# Fitting a nanobody to a basic surface on an S4 domain protein

The site considered here, on the S4 domain-containing protein of Francisella tularensis, poses a mixed chemical problem. Positively charged lysines and arginines lie beside hydrophobic side chains and exposed loop backbone. A binder has to cover the nonpolar surface while finding partners for the polar groups it takes away from water.

Target sequence: SNRFHQNIIMHPKEAGKRIDVAINEHFEHFSRAQIQKWLKEGSITVNGRATKTKHIVLGDEEVEINIDLLPTNVLIDEDINLKINFEDDDIIVIDKPVNM

Starting nanobody: QVQLVESGGRLVQTGGSLRLSCAASGDISSIELMGWFRQAPGKEREFVAAIDWEDGEPYYADSVAGRFTISRDNAKNTVALQMNSLKPEDTAIYYCAAMDEDSYFGDDGYWGQGTQVTVSS

Backbone model:
Amino acid sequence: SNRFHQNIIMHPKEAGKRIDVAINEHFEHFSRAQIQKWLKEGSITVNGRATKTKHIVLGDEEVEINIDLLPTNVLIDEDINLKINFEDDDIIVIDKPVNM
Amino acid sequence: QVQLVESGGRLVQTGGSLRLSCAASGDISSIELMGWFRQAPGKEREFVAAIDWEDGEPYYADSVAGRFTISRDNAKNTVALQMNSLKPEDTAIYYCAAMDEDSYFGDDGYWGQGTQVTVSS
Repeated sequence: SNRFHQNIIMHPKEAGKRIDVAINEHFEHFSRAQIQKWLKEGSITVNGRATKTKHIVLGDEEVEINIDLLPTNVLIDEDINLKINFEDDDIIVIDKPVNM
Repeated sequence: QVQLVESGGRLVQTGGSLRLSCAASGDISSIELMGWFRQAPGKEREFVAAIDWEDGEPYYADSVAGRFTISRDNAKNTVALQMNSLKPEDTAIYYCAAMDEDSYFGDDGYWGQGTQVTVSS
């Protein structure tokens, strides 16, 4: 399964940051745009509730991330430097993955 | 570019009240949040309060909740911080800050020059 499920607790030192920025600092491999999408759709919750992307962290909030990730087929095998302009979609649209 | 100008900092006695004001000008149509941070001597800058510019939802640090009130005046593009029941630990330089969708703490945000608040015992 490609489900990503994590819980994190915001530290009081993070107080004053936008929630989307604070989450992105904990998970640098996701884009901020993806985090914003997940917050808006409720796939990321703060203290068990959906919240707006500009919610201000106060500290000690429980953030739950429960998302389905696309398979790593958006990554091309290690021997092929794929030159696809997939950053337009942030998802590689190769429907025939080259899983090595 | 957004310019922020604070006013209202001064010396007050413990238990006193003080109102800070911050006026925003320039390219303000993209502002999503405005608020206040403070920095005491020898300490790191810390969050005090913020207000969502669109819906007016306020946020307060635990240390000031119940004593400070943030408010906005959309017609004048200002935010105010009413500070009641002041304590010596509230002594700090208070900075107005504004954030748009892409803003971060530090050099990426919009900051005023700061206004000194001193609470004497």

Residues are numbered sequentially along each chain, not by an antibody scheme. All structures are computed, and each effect reported comes from a prediction model's assessment of the interface rather than from measurement.

At the start, the nanobody's Glu32 in CDR1 forms a salt bridge with target Arg18, while its Asp52, Glu54, Asp55 and Glu57 in CDR2 pair with target Lys52 and Lys54. Binder residues Leu33, Phe47 and Tyr59 gather around target Ile56, and CDR3 reaches the target's helical Val21 and Arg32.

Each round makes substitutions in the best nanobody so far, called the reference, and is compared with it. The starting design is the first reference.

## CDR2 and the target's lysine-bearing loop

Round 1 makes Asp55Asn/Tyr59Glu, and predicted affinity falls sharply. In the reference, Asp55 forms a salt bridge with target Lys52, and Tyr59 lies against target His55, Ile56 and Leu58. The variant removes a charge from the former site and puts one beside the hydrophobic residues of the latter. It yields no reliable pose, and either substitution could be responsible.

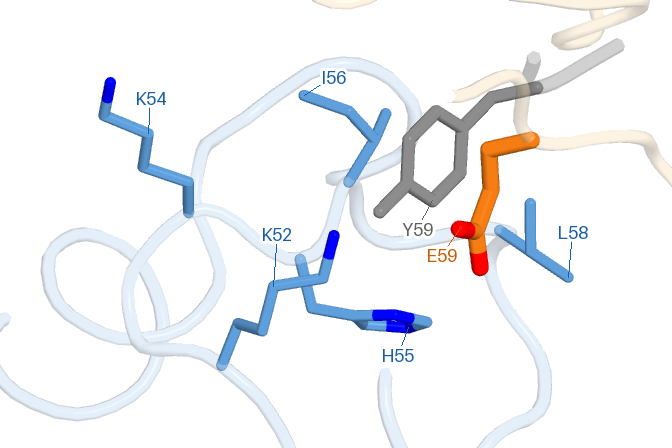
Tyr59Glu near target Lys52, Lys54, His55, Ile56 and Leu58, with the old side chain gray, the new one orange and target residues blue. Throughout, dashed lines are the polar contacts of just the one model drawn; only those that persist from model to model count as bonds in the text.

With Asp55Gly alone, in round 2, computed binding again goes down steeply, and the complex cannot be placed with confidence. Glycine offers target Lys52 no counter-charge and also loosens the backbone. This single substitution suggests that the aspartate is important to the modelled interface.

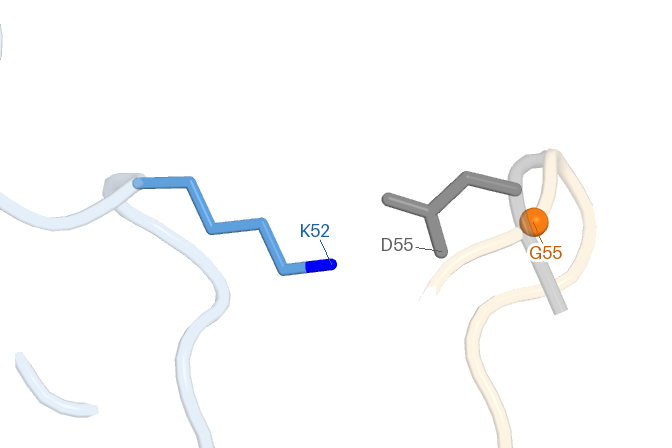
Asp55Gly beside target Lys52, with the variant laid onto the reference pose.

## CDR3 and the target's arginines

Round 3 reverses a charge with Glu101Lys, and the variant is predicted to bind more weakly. Glu101 makes a backbone hydrogen bond with target Arg32, whereas the lysine hardly reaches that residue. Repulsion between the positive side chains may push the loop away.

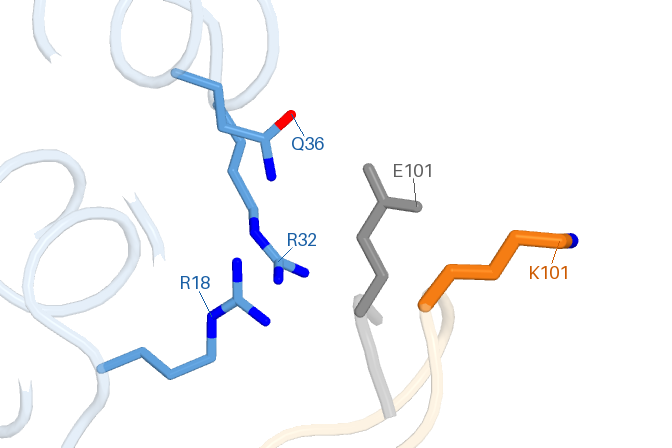
Glu101Lys with target Arg18, Arg32 and Gln36.

Asp102Glu, in round 4, leaves predicted affinity about the same. Both acids only graze target Arg32, so the extra methylene gains no salt bridge. The reference is kept.

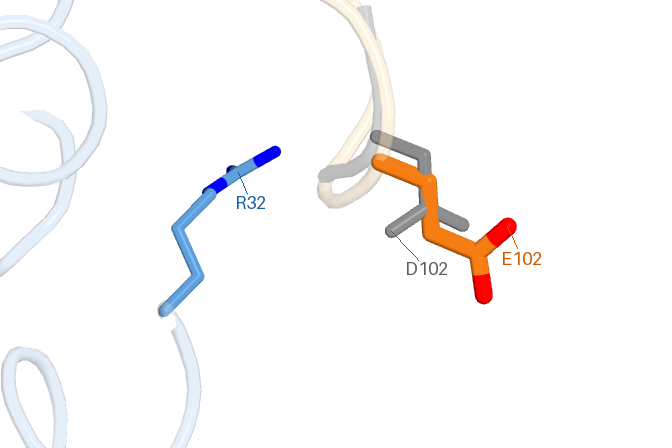
Asp102Glu beside target Arg32.

Round 5 combines Asp55Ser/Ser103Ala, and computed binding drops a long way. No dependable pose emerges. Ser103 has no stable contact with the target in the reference, so the likelier cause is the loss of Asp55's pairing with target Lys52, in keeping with round 2.

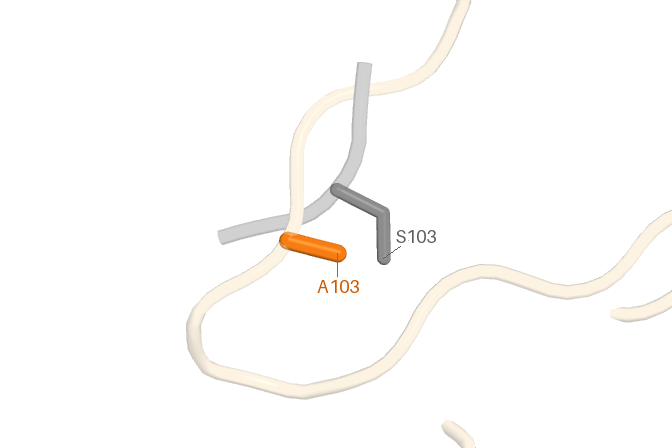
Ser103Ala laid onto the reference pose, with no target residue near enough to draw.

In round 6, Asp102Asn makes little difference to predicted affinity and is not kept. The amide, like the acid, merely brushes target Arg32. Position 102 tolerates both lengthening and neutralization, which suggests that a charge contributes little when it sits so loosely against its potential partner.

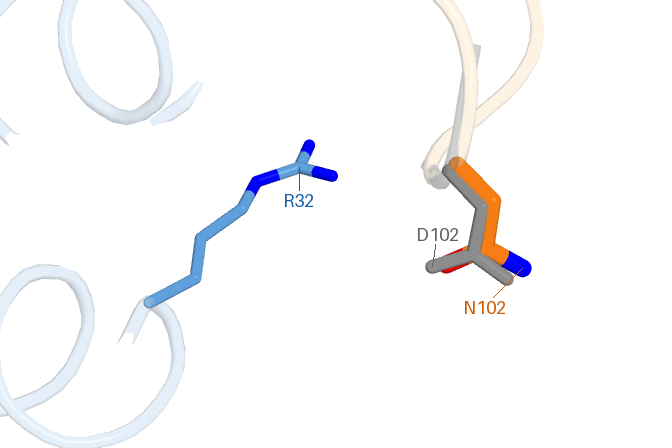
Asp102Asn beside target Arg32.

Round 7 introduces Met99Glu/Ser103Arg, and predicted affinity rises. Met99 only skims target Gly16 and Arg18, but Glu99 rests against Arg18, bringing a complementary charge close without a salt bridge. Arg103, like the serine, finds no lasting partner. Elsewhere, binder Phe47 gains contact with target Leu58, and binder Glu101 loses its bond to target Arg32. The glutamate is a plausible contributor, though its effect is not isolated. The pair becomes part of the reference.

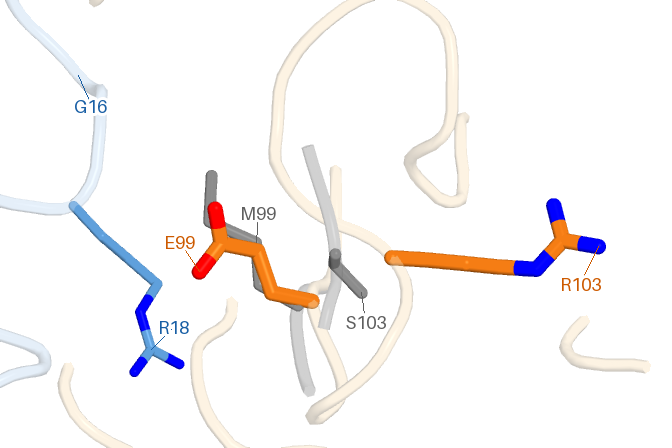
Met99Glu/Ser103Arg with target Gly16 and Arg18.

## Ring side chains along the target's loops

Phe105Tyr adds a hydroxyl in round 8, and computed binding goes down. The phenylalanine lies against target Ile56, whereas the tyrosine contacts target Gly16 instead, and binder Phe47 loses target Leu58. The more polar ring appears to fit less well beside this hydrophobic patch.

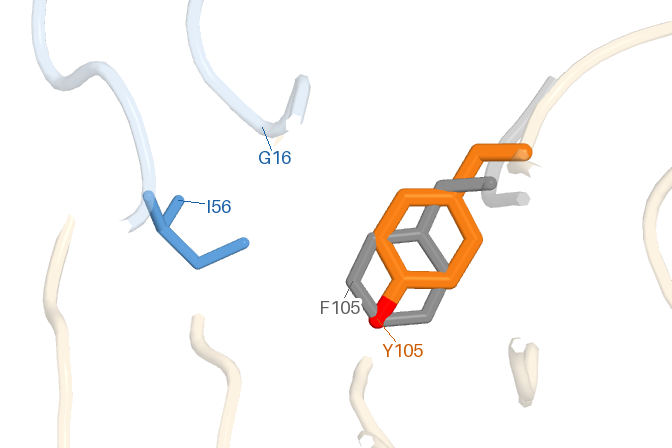
Phe105Tyr with target Gly16 and Ile56.

The round 9 variant, Tyr104Pro/Gly106Tyr, is predicted to bind more tightly. Tyr104 contacts target Arg18, Val21 and Arg32 and hydrogen-bonds to the last of these; proline keeps only Val21. Meanwhile, where Gly106 has no steady contact, Tyr106 covers target Gly16 and Lys17 and hydrogen-bonds to the backbone of target Ala15.

Binder Glu99 now meets target Arg18 through a salt bridge, and binder Leu33 and Asp52 settle against target Lys54, although binder Phe47 leaves target Leu58. A flat ring with a hydroxyl suits exposed backbone, and proline may stiffen CDR3, but their contributions cannot be separated. Both are carried into the new reference.

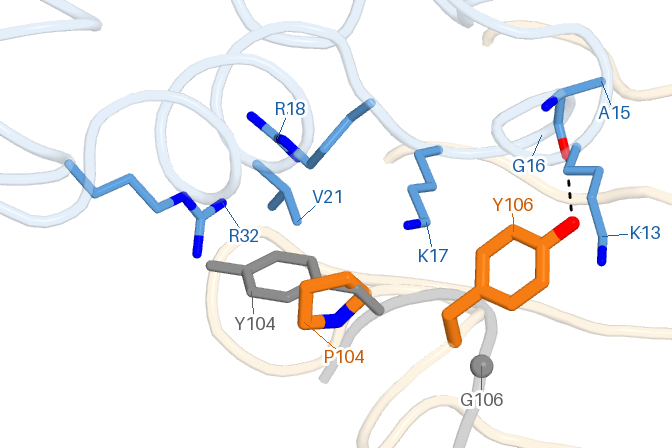
Tyr104Pro/Gly106Tyr with target Lys13, Ala15, Gly16, Lys17, Arg18, Val21 and Arg32.

Round 10 tests Tyr59Arg/Tyr106Ser, and predicted affinity falls markedly. Arg59 gives up the tyrosine's contact with target His55, but lies along target Ile56 and Leu58, bonds to the Ile56 backbone and forms a salt bridge with target Glu61. Ser106 retains target Lys17 while losing Gly16 and the Ala15 hydrogen bond. The new contacts evidently do not make up for removing both rings, though neither substitution can be blamed alone.

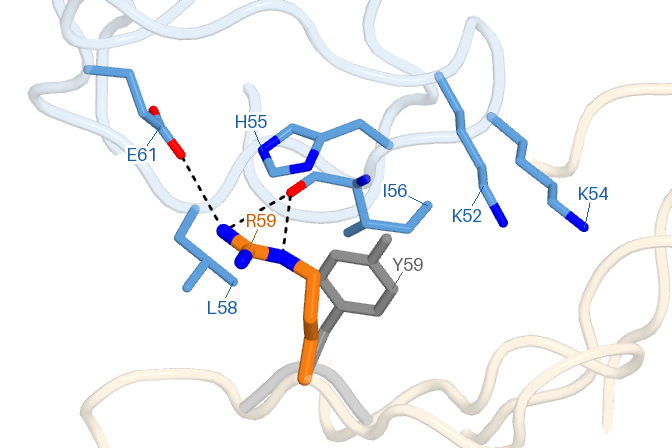
Tyr59Arg with target Lys52, Lys54, His55, Ile56, Leu58 and Glu61.

For Pro104Trp/Phe105Gln, in round 11, computed binding goes down. Despite its size, tryptophan holds no steady contact where proline touches target Val21. Gln105 rests on target Gly16, while Phe105 in this reference only grazes Gly16 and Ile56. Binder Glu32 and Leu33 also stop packing against target Lys54, and binder Glu101 loses a hydrogen bond to target Gln36, suggesting a disturbance beyond the substituted residues.

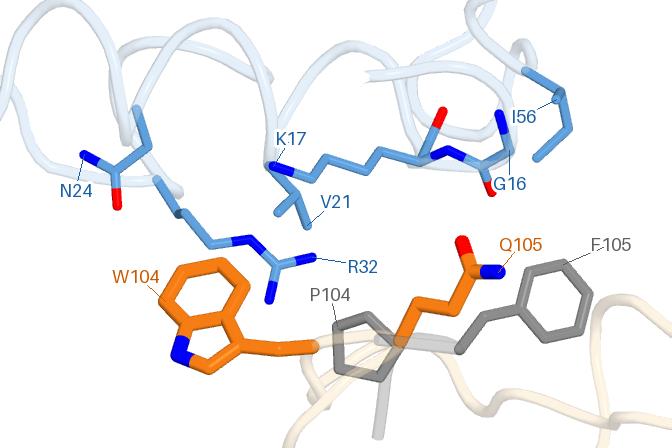
Pro104Trp/Phe105Gln with target Gly16, Lys17, Val21, Asn24, Arg32 and Ile56.

Round 12 makes Phe105Ile alone, and the variant is predicted to bind much more weakly. Isoleucine loses the ring's light contacts with target Gly16 and Ile56. Binder Leu33 and Asp52 no longer lie against target Lys54, and binder Asp107 comes near the like-charged target Glu25. The direct contacts seem too slight to explain the loss. Since tyrosine and glutamine also appear in variants with weaker predicted binding, phenylalanine may help to hold CDR3 in shape.

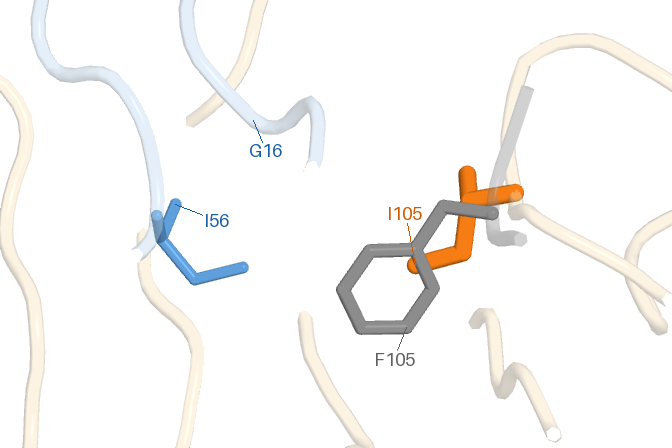
Phe105Ile with target Gly16 and Ile56.

## CDR1 and CDR2 around target Lys54

Asp52Glu/Asp100Asn, in round 13, leaves computed binding essentially level. Asp52 bridges target Lys52 and Lys54, whereas the longer glutamate pairs only with Lys52. Position 100 stays at the fringe of target Arg18. Binder Glu99 gains packing against that arginine as binder Glu32 loses packing against target Lys54. The neighboring acids may cushion the lost bridge, and the reference stands.

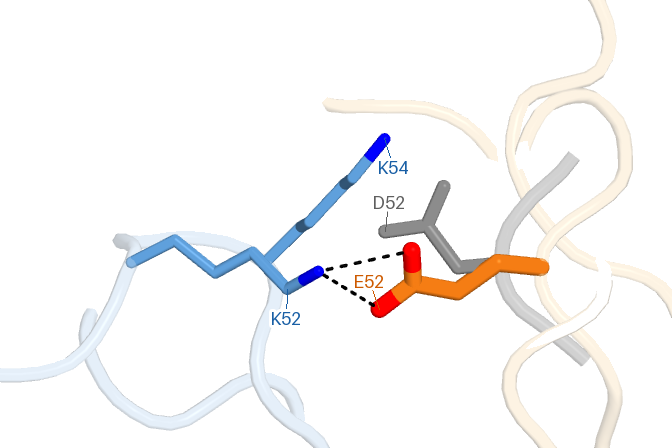
Asp52Glu with target Lys52 and Lys54.

In round 14, Leu33Asp/Glu57Asp brings a large fall in predicted affinity. Leu33 lies against target Lys54 and Ile56, and Glu57 pairs with target Lys52. A carboxylate beside Ile56 could be costly to strip of water, and the shorter acid at 57 might miss its lysine. Without a trustworthy pose for the variant, both explanations remain conjecture.

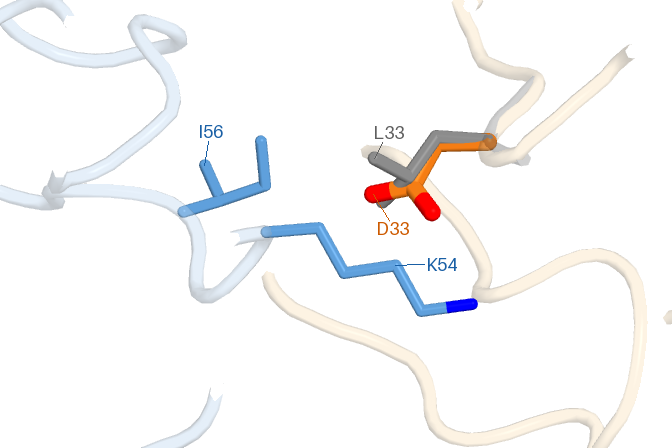
Leu33Asp laid onto the reference pose, with target Lys54 and Ile56.

Round 15 pairs Glu54Phe/Tyr59Asn, and computed binding goes down heavily. The variant, whose pose is uncertain, lacks both the acid that pairs with target Lys54 and the ring that covers target His55 and Ile56. Every variant replacing Tyr59 has fared poorly, but each carries a second substitution, so the case for tyrosine is indirect.

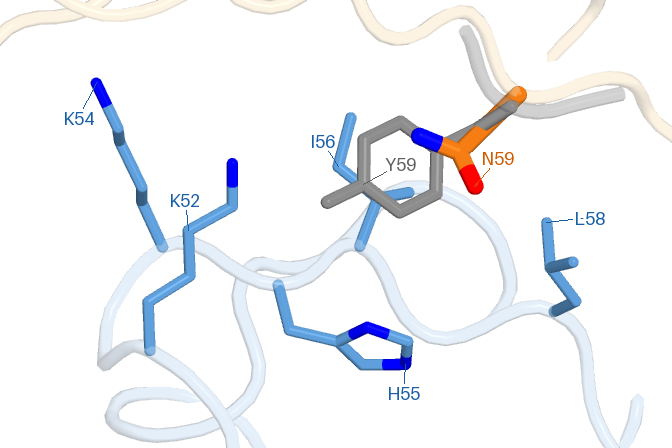
Tyr59Asn with target Lys52, Lys54, His55, Ile56 and Leu58.

With Ile28Thr/Asp102Glu, round 16 shows no appreciable change in predicted affinity. Neither position engages the target consistently before or after, and the loss of binder Leu33's contact with target Lys54 carries no evident cost. The substitutions are set aside.

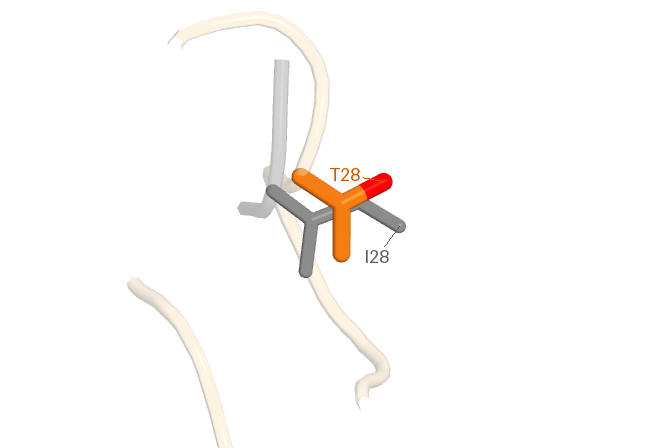
Ile28Thr, with no target residue near enough to draw.

The Glu54Asp variant of round 17 is predicted to bind about as tightly as the reference, which is retained. The shorter acid still forms the salt bridge with target Lys54, although binder Leu33 slips off that lysine. Either length apparently serves here, perhaps because a flexible lysine can adjust its reach.

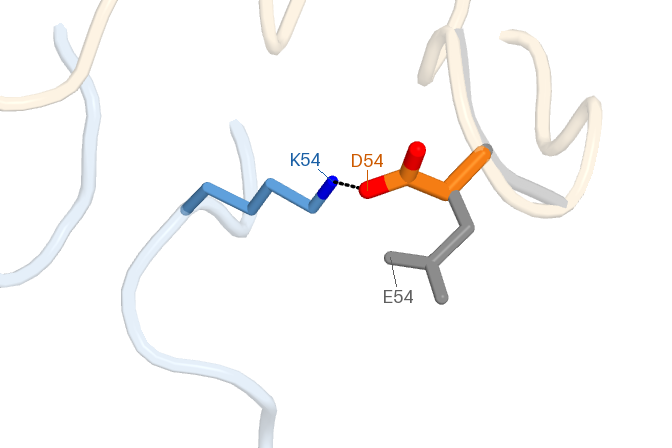
Glu54Asp beside target Lys54.

Round 18 shortens another acid with Glu32Asp, and predicted affinity falls. Like the glutamate, Asp32 forms a salt bridge with target Arg18 and lies against target Lys54, and binder Glu99 even gains packing against Arg18. The contacts do not explain the decline, though the shorter side chain may reach its partners with poorer geometry.

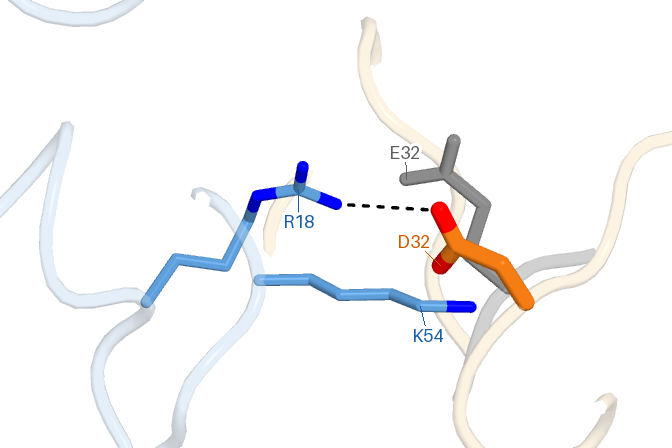
Glu32Asp with target Arg18 and Lys54.

In round 19, Leu33Asn makes computed binding go up. Leucine offers only nonpolar contact with target Lys54 and Ile56; asparagine keeps Ile56 and hydrogen-bonds to the Lys54 backbone. Binder Phe47 and Tyr59 both reach target Leu58, and Tyr59 gains a hydrogen bond to target His55. Salt bridges from binder Glu57 to target Lys52 and from binder Glu99 to target Arg18 are lost.

A neutral amide can donate a hydrogen bond without burying a charge, which may distinguish it from the aspartate of round 14, although that variant also alters position 57. Asn33 joins the reference.

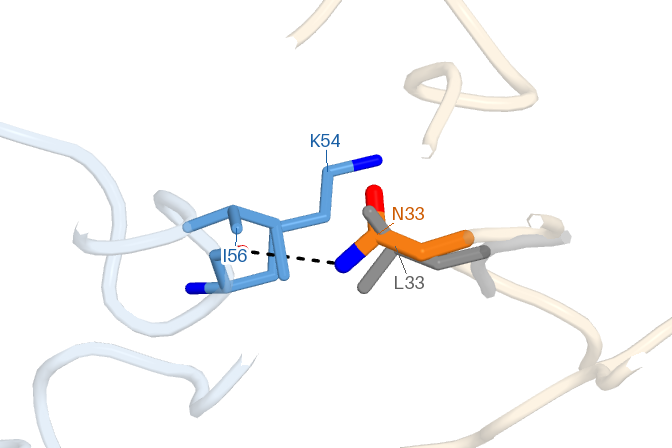
Leu33Asn with target Lys54 and Ile56.

## The assembled interface

The round 19 design is the best overall, carrying Leu33Asn/Met99Glu/Ser103Arg/Tyr104Pro/Gly106Tyr. It is predicted to bind much more tightly than the starting nanobody, and its interface is modelled with confidence.

Final nanobody: QVQLVESGGRLVQTGGSLRLSCAASGDISSIENMGWFRQAPGKEREFVAAIDWEDGEPYYADSVAGRFTISRDNAKNTVALQMNSLKPEDTAIYYCAAEDEDRPFYDDGYWGQGTQVTVSS

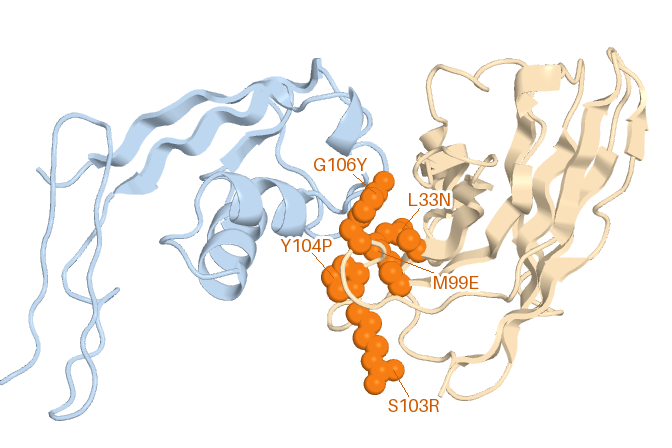
The whole final complex, with the target pale blue, the binder pale orange and side chains that differ from the start as orange spheres.

## What this target wants from a binder

The predictions favor acids placed directly against the target's basic residues: binder Glu32 at target Arg18, and binder Asp52, Glu54 and Asp55 at target Lys52 and Lys54. Every variant lacking Asp55 loses heavily in computed binding. Position 32 prefers glutamate to aspartate, while 52 and 54 appear to accept either.

Around target Ile56 and Leu58, the favored design has the aromatic Phe47 and Tyr59, with the neutral Asn33 bonding to the target's backbone. In CDR3, it sets Tyr106 along target Ala15 to Lys17, the compact Pro104 against target Arg18 and Val21, and Glu101 in hydrogen bonds with target Arg32 and Gln36. Pro104 and Tyr106 are supported only as a pair, as are Glu99 and Arg103, which hold no steady contacts in the final model.

The predictions argue against removing the charge at 55, putting lysine at 101, or replacing Phe105, however lightly it touches the target. Less directly, they discourage replacing Tyr59 or Tyr106 and placing an acid next to target Ile56. The substitutions tried at peripheral positions 28, 100 and 102 make little predicted difference.